Mutating a minibinder against an acyl-CoA thioesterase

The target is an acyl-CoA thioesterase from Cryomorphaceae: MKKSYPIHIRYNDIDSMGHVNNAVYLSYFEQARIDHFSEHVGKDWDWQTEGTLLARNEVDYKVPILLNDKPRIEVWVSQMGTKSMDVSYRIVKDVKGEEVLCTTGKSIVVCFNYQTQKTIPVPVKWREIVEKEV

The starting binder has this sequence: STFEELAERARRRAEREGITSERVRQQIDLAVEVVDAMDPRTEEEIEEAKDVFYDLVRAAFERNQ

Co-folded model of the target and the binder:
């Protein structure tokens, strides 16, 4: 099941053209996936030994986001590997009662133990989260 | 694996350029670890993993100067 979170646009997110800076979208993606997983594994999860390493981000910018917009981000695991996950995103906003698709994206994350500097299998507790979302 | 062949090329490049940094060697090894963990199967996935490998290695060489 997809989860949706409001995006809190900060004044510093906005460039001189009045749009959310393209690089800031990656921060929105990161916050959304952390919030998504943290809701299920708890805020005390040891990200150092059972964490993630970002291997790739893809972003398609369709409709700019402006300071006074109230966007939300939808996040879900779209593919689960043995040691990696694809996390997909949609950023949307409502305009005159219609949903407008602003952004799509994908992150490829590899499960990683920062203390040993080794990749690890997707933790069982994370794999269970994806199974519950079906 | 294909990625180990790419790593050997990167190690030979470092050797030719006189780069003896342990950091660069560790970054090459990490790059192989990461792309192997992606478990690429399709042609598109393999090209994606190669791009990740090159980006990780390029960053290591640039930080070393």
């Amino acid at each position: 099941m997809k989860k949706s979170y409001p995006i809190h646009i900060r004044y510093n997110d906005i460039d001189s053209m009045g749009h959310v800076n393209n690089a800031v979208y990656l921060s929105y993606f990161e916050q959304a996936r952390i919030d998504h997983f943290s809701e299920h594994v708890g805020k005390d999860w040891d990200w150092q030994t059972e964490g993630t390493l970002l291997a790739r981000n893809e972003v398609d910018y369709k409709v700019p986001i402006l300071l006074n917009d109230k966007p939300r981000i939808e996040v879900w695991v779209s593919q689960m590997g043995t040691k990696s996950m694809d996390v997909s995103y949609r950023i949307v906003k409502d305009v005159k009662g219609e949903e407008v698709l602003c952004t799509t994206g994908k992150s490829i994350v590899v499960c990683f133990n920062y203390q040993t500097q080794k990749t690890i299998p997707v933790p069982v507790k994370w794999r269970e989260i994806v199974e519950k979302e079906v | 694996s294909t990625f180990e062949e790419l790593a050997e090329r990167a190690r030979r490049r470092a050797e030719r350029e006189g780069i003896t940094s342990e950091r660069v060697r560790q970054q090459i090894d990490l790059a192989v670890e990461v792309v192997d963990a992606m478990d690429p199967r399709t042609e598109e996935e393999i090209e994606e993993a190669k791009d990740v490998f090159y980006d990780l290695v390029r960053a290591a060489f640039e930080r070393n100067q």

Every structure and outcome here is a computed prediction, untested by experiment.

What happens when the starting binder takes Ala37Phe/Asp51Pro/Val52Tyr? Ala37, on its second helix, nestles against the target's Lys83, Val110 and Thr119. On its third helix, Asp51 forms a salt bridge with target Arg56, and Val52 touches target Ala55 and Arg56. The variant ranks worse and cannot be placed reliably on the target. The aromatic rings may be too bulky, while proline removes a charge and tends to disrupt helices.

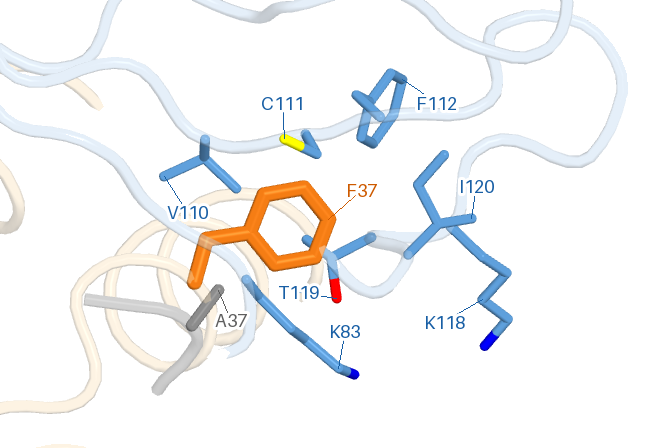
Ala37Phe overlaid on the earlier pose near target Lys83, Val110 and Thr119, with the old side chain gray, the new one orange and target residues blue. These views use one predicted model apiece and draw its polar contacts as dashes; the discussion ignores those that don't recur across predictions.

How does Leu30Glu/Glu33Lys/Ala37Ser fare? All lie on the second helix, where Leu30 rests on target Phe112, Glu33 hydrogen bonds to target Thr119, including its backbone, and Ala37 sits beside that threonine. Computed binding goes down, and the pose becomes uncertain. Lysine cannot accept hydrogen bonds as a carboxylate does, and the other mutations put polar groups against nonpolar surface, so any of them could be responsible.

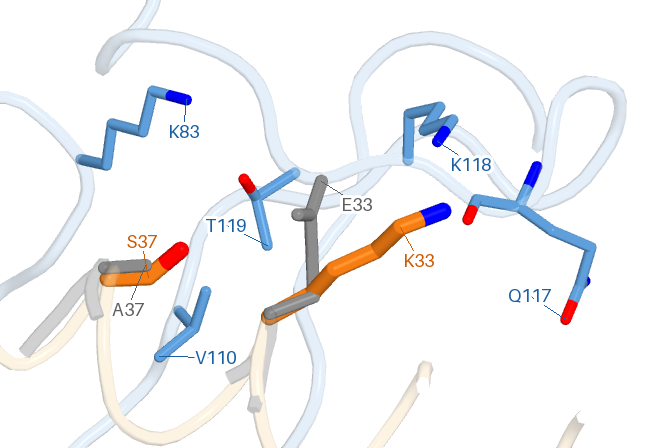
Ala37Ser and Glu33Lys overlaid on the earlier pose near target Lys83, Val110, Lys118 and Thr119.

What about Ala37Gln/Glu48Asp/Val52Glu? Ala37 touches target Val110 and Val52 touches target Ala55. Glu48, on the third helix, lies against target Arg56 and Ile108 and forms salt bridges with Arg56 and Lys106, close to the target's like-charged Glu58. This design is predicted to bind worse, with no dependable pose. Replacing small nonpolar side chains with longer polar ones probably spoils close packing, and aspartate has less reach than glutamate.

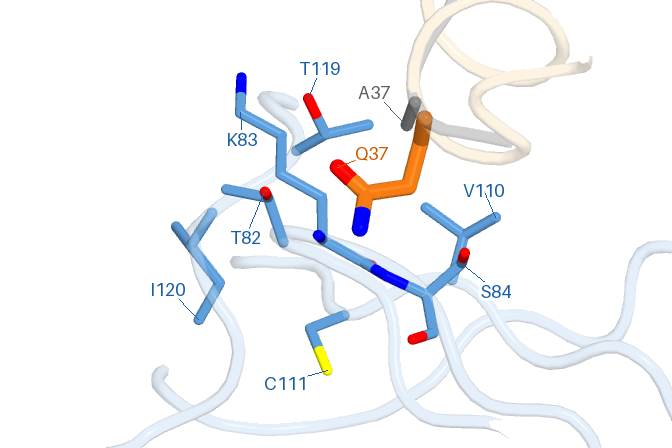
Ala37Gln overlaid on the earlier pose near target Lys83, Ser84, Val110 and Thr119.

What does Ala37Glu/Val52Ile do, given that Ala37 touches target Lys83 and Val110, and Val52 touches target Arg56? The pair is computed to be unfavorable, and no convincing complex emerges. Glutamate could in principle pair with the lysine, but it may lack room here and would bring charge against the valine. The isoleucine's share is unknown.

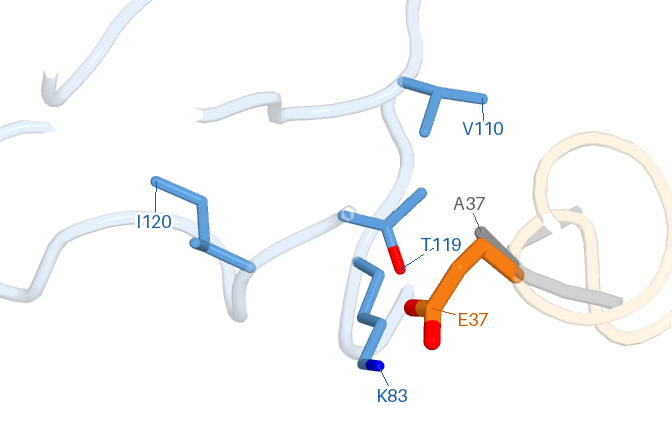
Ala37Glu overlaid on the earlier pose near target Lys83, Val110, Thr119 and Ile120.

How does the target respond to Val34Ile/Ala37Val? Val34 leans on target Leu53, and Ala37, a helical turn along, meets target Val110. The design ranks worse, and its placement is unreliable. Both mutations stay nonpolar and add little volume, which suggests that this face of the second helix has little room to spare.

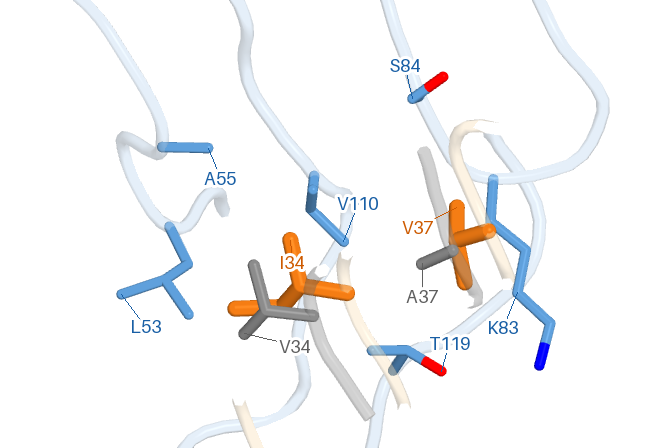
Ala37Val and Val34Ile near target Leu53, Ala55, Val110 and Thr119.

Next, what comes of Leu30Val/Met38Leu? Leu30 contacts target Phe112, and Met38, further along the second helix, contacts target Ile108. Computed binding goes up, and this design becomes the current lead. Val30 keeps Phe112 and adds target Gln117, while Leu38 moves to target Ala55 and Val110. The binder's Gln26 now meets Gln117 too. Glu33 trades its packing against target Thr119 for packing and a salt bridge with target Lys118, and Glu48 loses its packing and salt bridge with target Arg56. The shorter side chains may let the helix settle more closely onto the target's strands, though neither is tested alone.

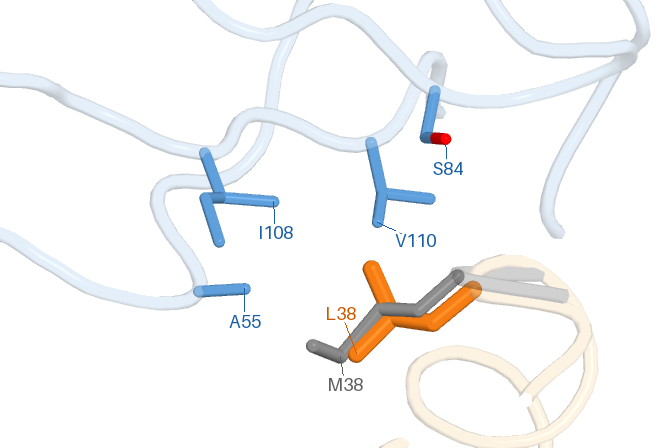
Met38Leu near target Ala55, Ser84, Ile108 and Val110.

What does Leu38Ala/Glu48Arg do to the current lead? Leu38 covers target Ala55 and Val110, whereas Glu48 only grazes target Arg56. The variant is predicted to bind far worse and has no trustworthy pose. Alanine probably leaves a gap over the nonpolar patch, and arginine brings a positive charge toward another.

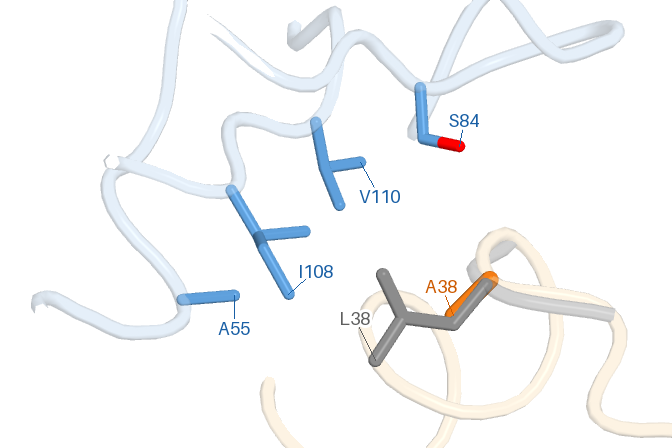
Leu38Ala overlaid on the earlier pose near target Ala55, Ile108 and Val110.

Where does Gln26Thr/Leu38Met/Val52Ile land? Gln26 lies against target Gln117, Leu38 against target Ala55 and Val110, and Val52 against that same alanine. It ranks worse than the current lead. Thr26 hardly reaches Gln117, and Met38 returns to target Ile108. Ile52 adds contact with target Arg56, and the binder's Glu48 regains its salt bridge there. Those gains apparently do not offset the losses on the second helix, a hint that its fit matters more than this charge pair.

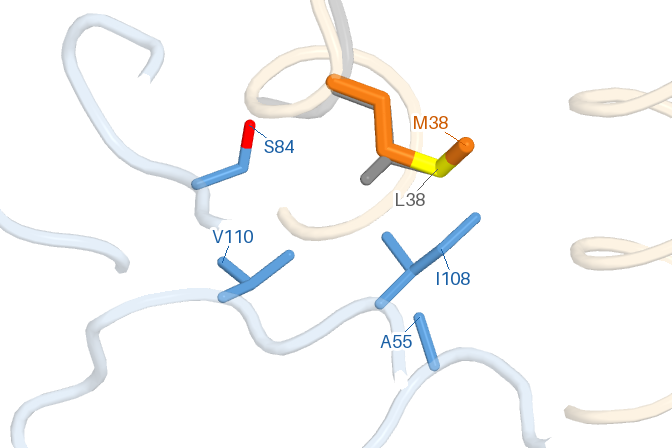
Leu38Met near target Ala55, Ser84, Ile108 and Val110.

What follows from Val30Ile/Glu33Asn? Val30 touches target Phe112 and Gln117, and Glu33 pairs with target Lys118 while hydrogen bonding to Thr119. Computed binding goes down sharply, leaving the pose in doubt. Asparagine can still hydrogen bond but has no charge, which may weaken this anchor. Isoleucine may also undo the closer fit that valine seemed to allow.

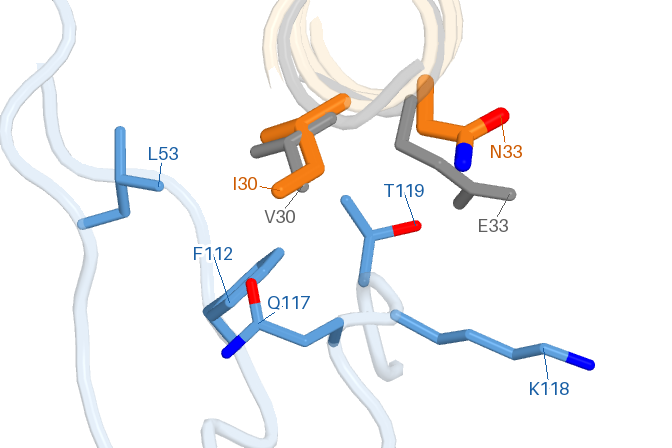
Val30Ile and Glu33Asn near target Phe112, Gln117, Lys118 and Thr119.

And Glu33Met/Val34Ala? Glu33 holds target Lys118 and Thr119 through polar bonds, and Val34 sits on target Leu53. The result ranks far worse, without a credible bound position. Methionine is a poor substitute for a carboxylate as a hydrogen bond acceptor, and alanine likely covers too little of the leucine.

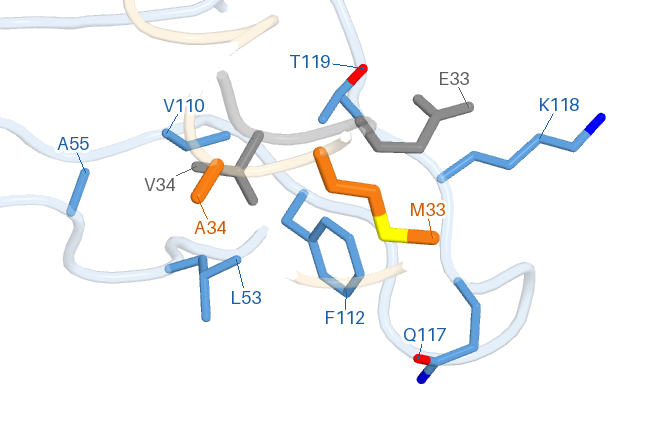
Glu33Met and Val34Ala near target Leu53, Val110, Lys118 and Thr119.

How does Val30Thr/Ala37Gln/Leu38Val compare? Val30 meets target Phe112 and Gln117, Ala37 tucks against target Lys83, Val110 and Thr119, and Leu38 reaches target Ala55 and Val110. The combination is computed to be strongly unfavorable, and its docking is uncertain. Plausibly, threonine adds unwanted polarity, glutamine crowds a tight site and valine falls short of the surface that leucine covers.

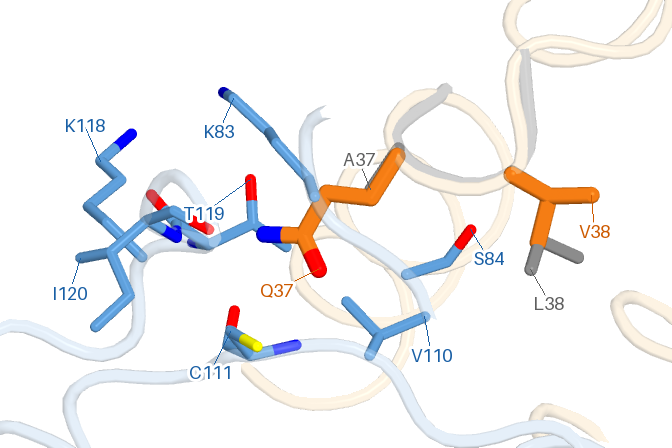
Ala37Gln and Leu38Val overlaid on the earlier pose near target Lys83, Ser84, Val110 and Thr119.

What is the effect of Val30Thr/Val52Tyr, where Val30 rests on target Phe112 and Gln117, and Val52 on target Ala55? The design is predicted to bind worse, and no reliable pose is found. Threonine has nearly valine's shape, so any cost from it probably comes from the hydroxyl. Tyrosine may simply be too large for its site.

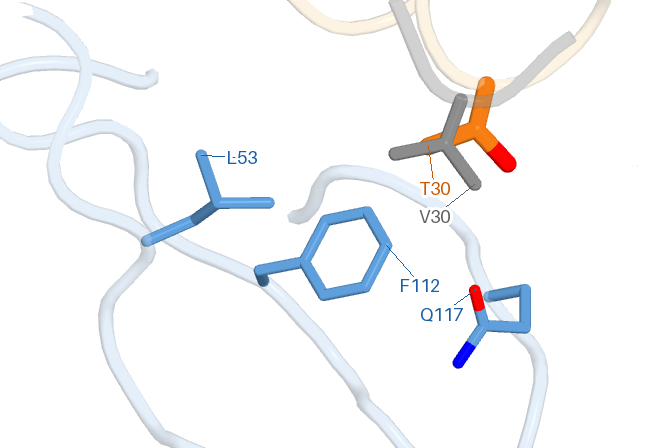
Val30Thr near target Leu53, Phe112 and Gln117.

What happens with Gln26Ser/Val30Ser/Val34Phe? These binder residues run along the second helix, contacting target Gln117, Phe112 and Leu53 in turn. Computed binding goes down, and the placement cannot be trusted. The serines likely give up contact surface, while the phenylalanine ring may push the helix away from the target.

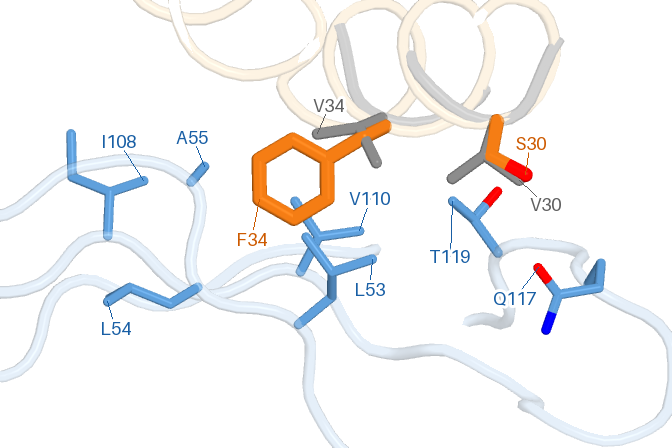
Val34Phe and Val30Ser overlaid on the earlier pose near target Leu53, Ala55, Val110 and Gln117.

How about Ala37Lys/Leu56Met? Ala37 fits against target Lys83, Val110 and Thr119, while Leu56, on the binder's third helix, has no lasting contact with the target. This variant ranks far worse and has no well-defined pose. A long, positive side chain beside Lys83 is the likelier cause, although methionine could disturb the binder's own packing.

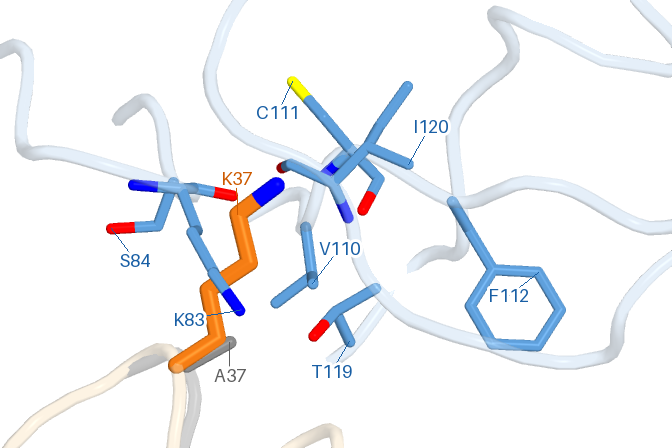
Ala37Lys overlaid on the earlier pose near target Lys83, Ser84, Val110 and Thr119.

What does Glu33Asp/Asp39Glu/Glu48Ile bring? Glu33 bonds to target Lys118 and Thr119, Asp39, in the loop after the second helix, makes no consistent contact, and Glu48 just brushes target Arg56. The design is predicted to bind better and takes over as the current lead. Asp33 gives up the Lys118 salt bridge but keeps the hydrogen bonds to Thr119 and nestles against it. Glu39 hydrogen bonds to target Thr82, Ile48 lies against Arg56, and the binder's Gln27 gains a hydrogen bond to target Gln117. Glutamate's extra length probably brings Thr82 within reach, and isoleucine may suit the hydrocarbon stem of the arginine, but the credit cannot be divided.

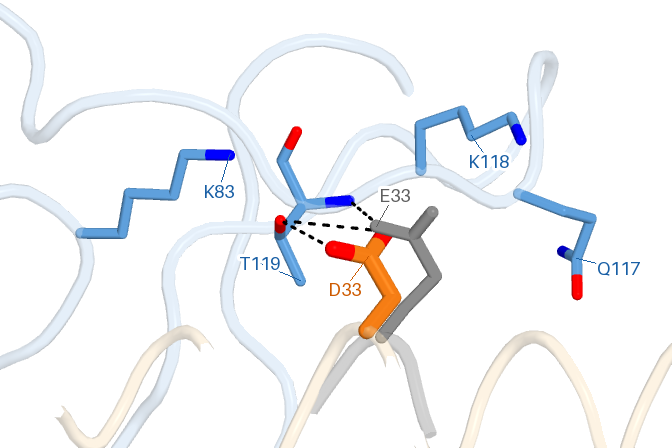
Glu33Asp near target Lys83, Gln117, Lys118 and Thr119.

What about Ala7Gly/Asp36Glu, on the binder's first and second helices, where neither residue steadily touches the target? It ranks about the same, so the current lead is kept. The new residues also stay clear of the target, which may be why they matter little. The hydrogen bond from Gln27 to target Gln117 disappears at no evident cost.

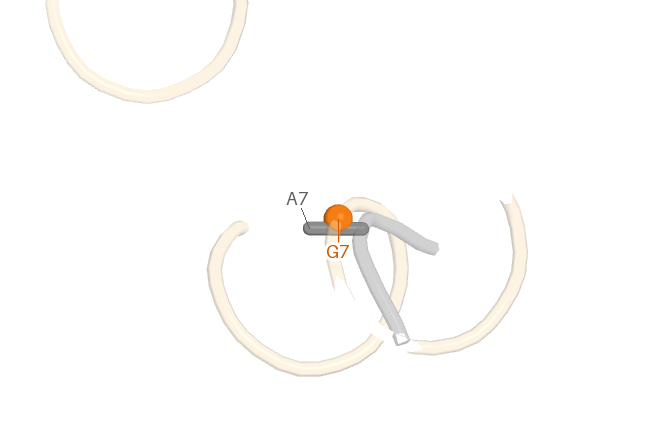
Ala7Gly, with no target residue near enough to be drawn.

And what of Ile19Leu/Val35Ala? Ile19 is in the loop between the binder's first two helices and Val35 is on the second, and neither steadily touches the target. The pair is computed to be favorable and is carried forward as the current lead. Neither new residue gains a lasting target contact, and the bond between Gln27 and target Gln117 is lost, so the contacts do not explain the gain. Alanine favors helices more than valine does and may steady the binding helix.

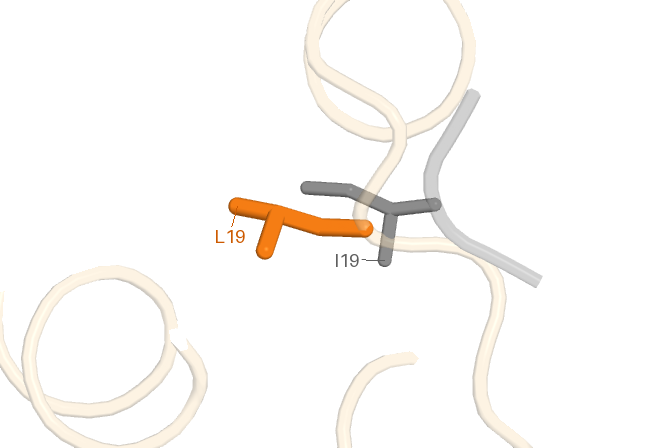
Ile19Leu, with no target residue near enough to be drawn.

What does Gln26Ser/Val34Tyr do? Gln26 touches target Gln117, and Val34 now rests on both Leu53 and Val110 of the target. Computed binding goes down steeply, with no dependable pose. As with phenylalanine earlier, an aromatic ring at 34 probably does not fit, but both rings came with Gln26Ser, whose lost reach could also matter.

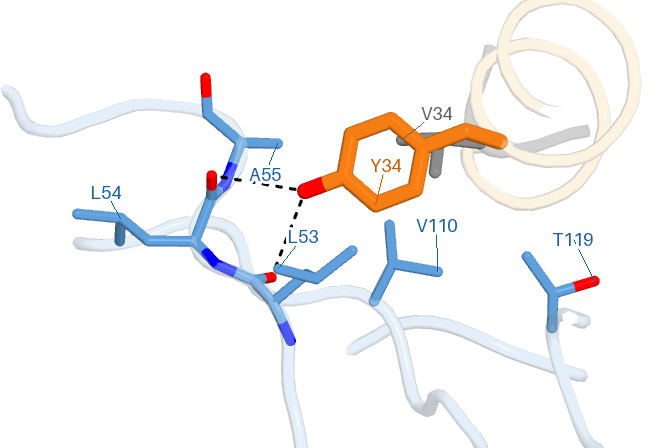
Val34Tyr overlaid on the earlier pose near target Leu53, Ala55, Val110 and Thr119.

The best design overall carries Ile19Leu/Leu30Val/Glu33Asp/Val35Ala/Met38Leu/Asp39Glu/Glu48Ile. It ranks far better than the start, and its interface is predicted with confidence.

Its sequence is: STFEELAERARRRAEREGLTSERVRQQIDVAVDVADALEPRTEEEIEIAKDVFYDLVRAAFERNQ

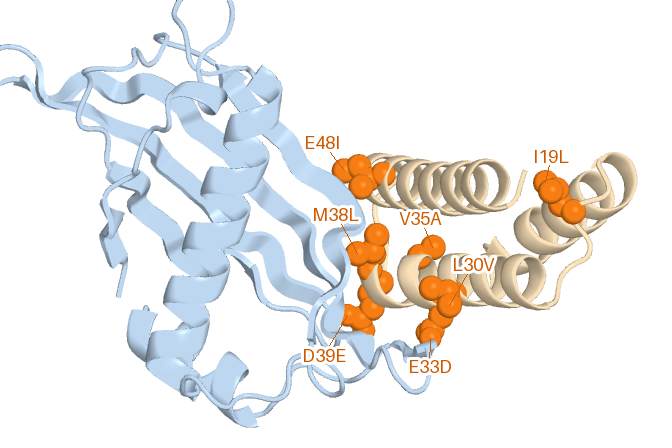
The final complex, with the target pale blue, the binder pale orange and side chains that differ from the start as orange spheres.

The predictions favor a binder whose second helix lies closely on the target's strands through compact nonpolar side chains: Val30 against target Phe112 and Gln117, Val34 against target Leu53 and Val110, and Ala37 among target Lys83, Val110 and Thr119. Leucine is favored at 38, though it is not among the final design's steady contacts. On the third helix, Ile48 and Val52 supply nonpolar contact with target Arg56 and Ala55.

The favored polar residues are a carboxylate at 33, hydrogen bonding to target Thr119 and its backbone, Glu39 bonding to target Thr82 and its backbone, and Gln26, long enough to lie against target Gln117. Salt bridges look less important, since designs rank better while giving up those to target Arg56 and Lys118.

Because mutations always came in groups, the warnings are inferences. The predictions disfavor replacing Ala37 with anything larger or more polar, putting polar residues at 30, resizing Val34, removing the negative charge at 33, shortening Gln26 or Leu38, placing arginine at 48, and adding bulk or charge at 52.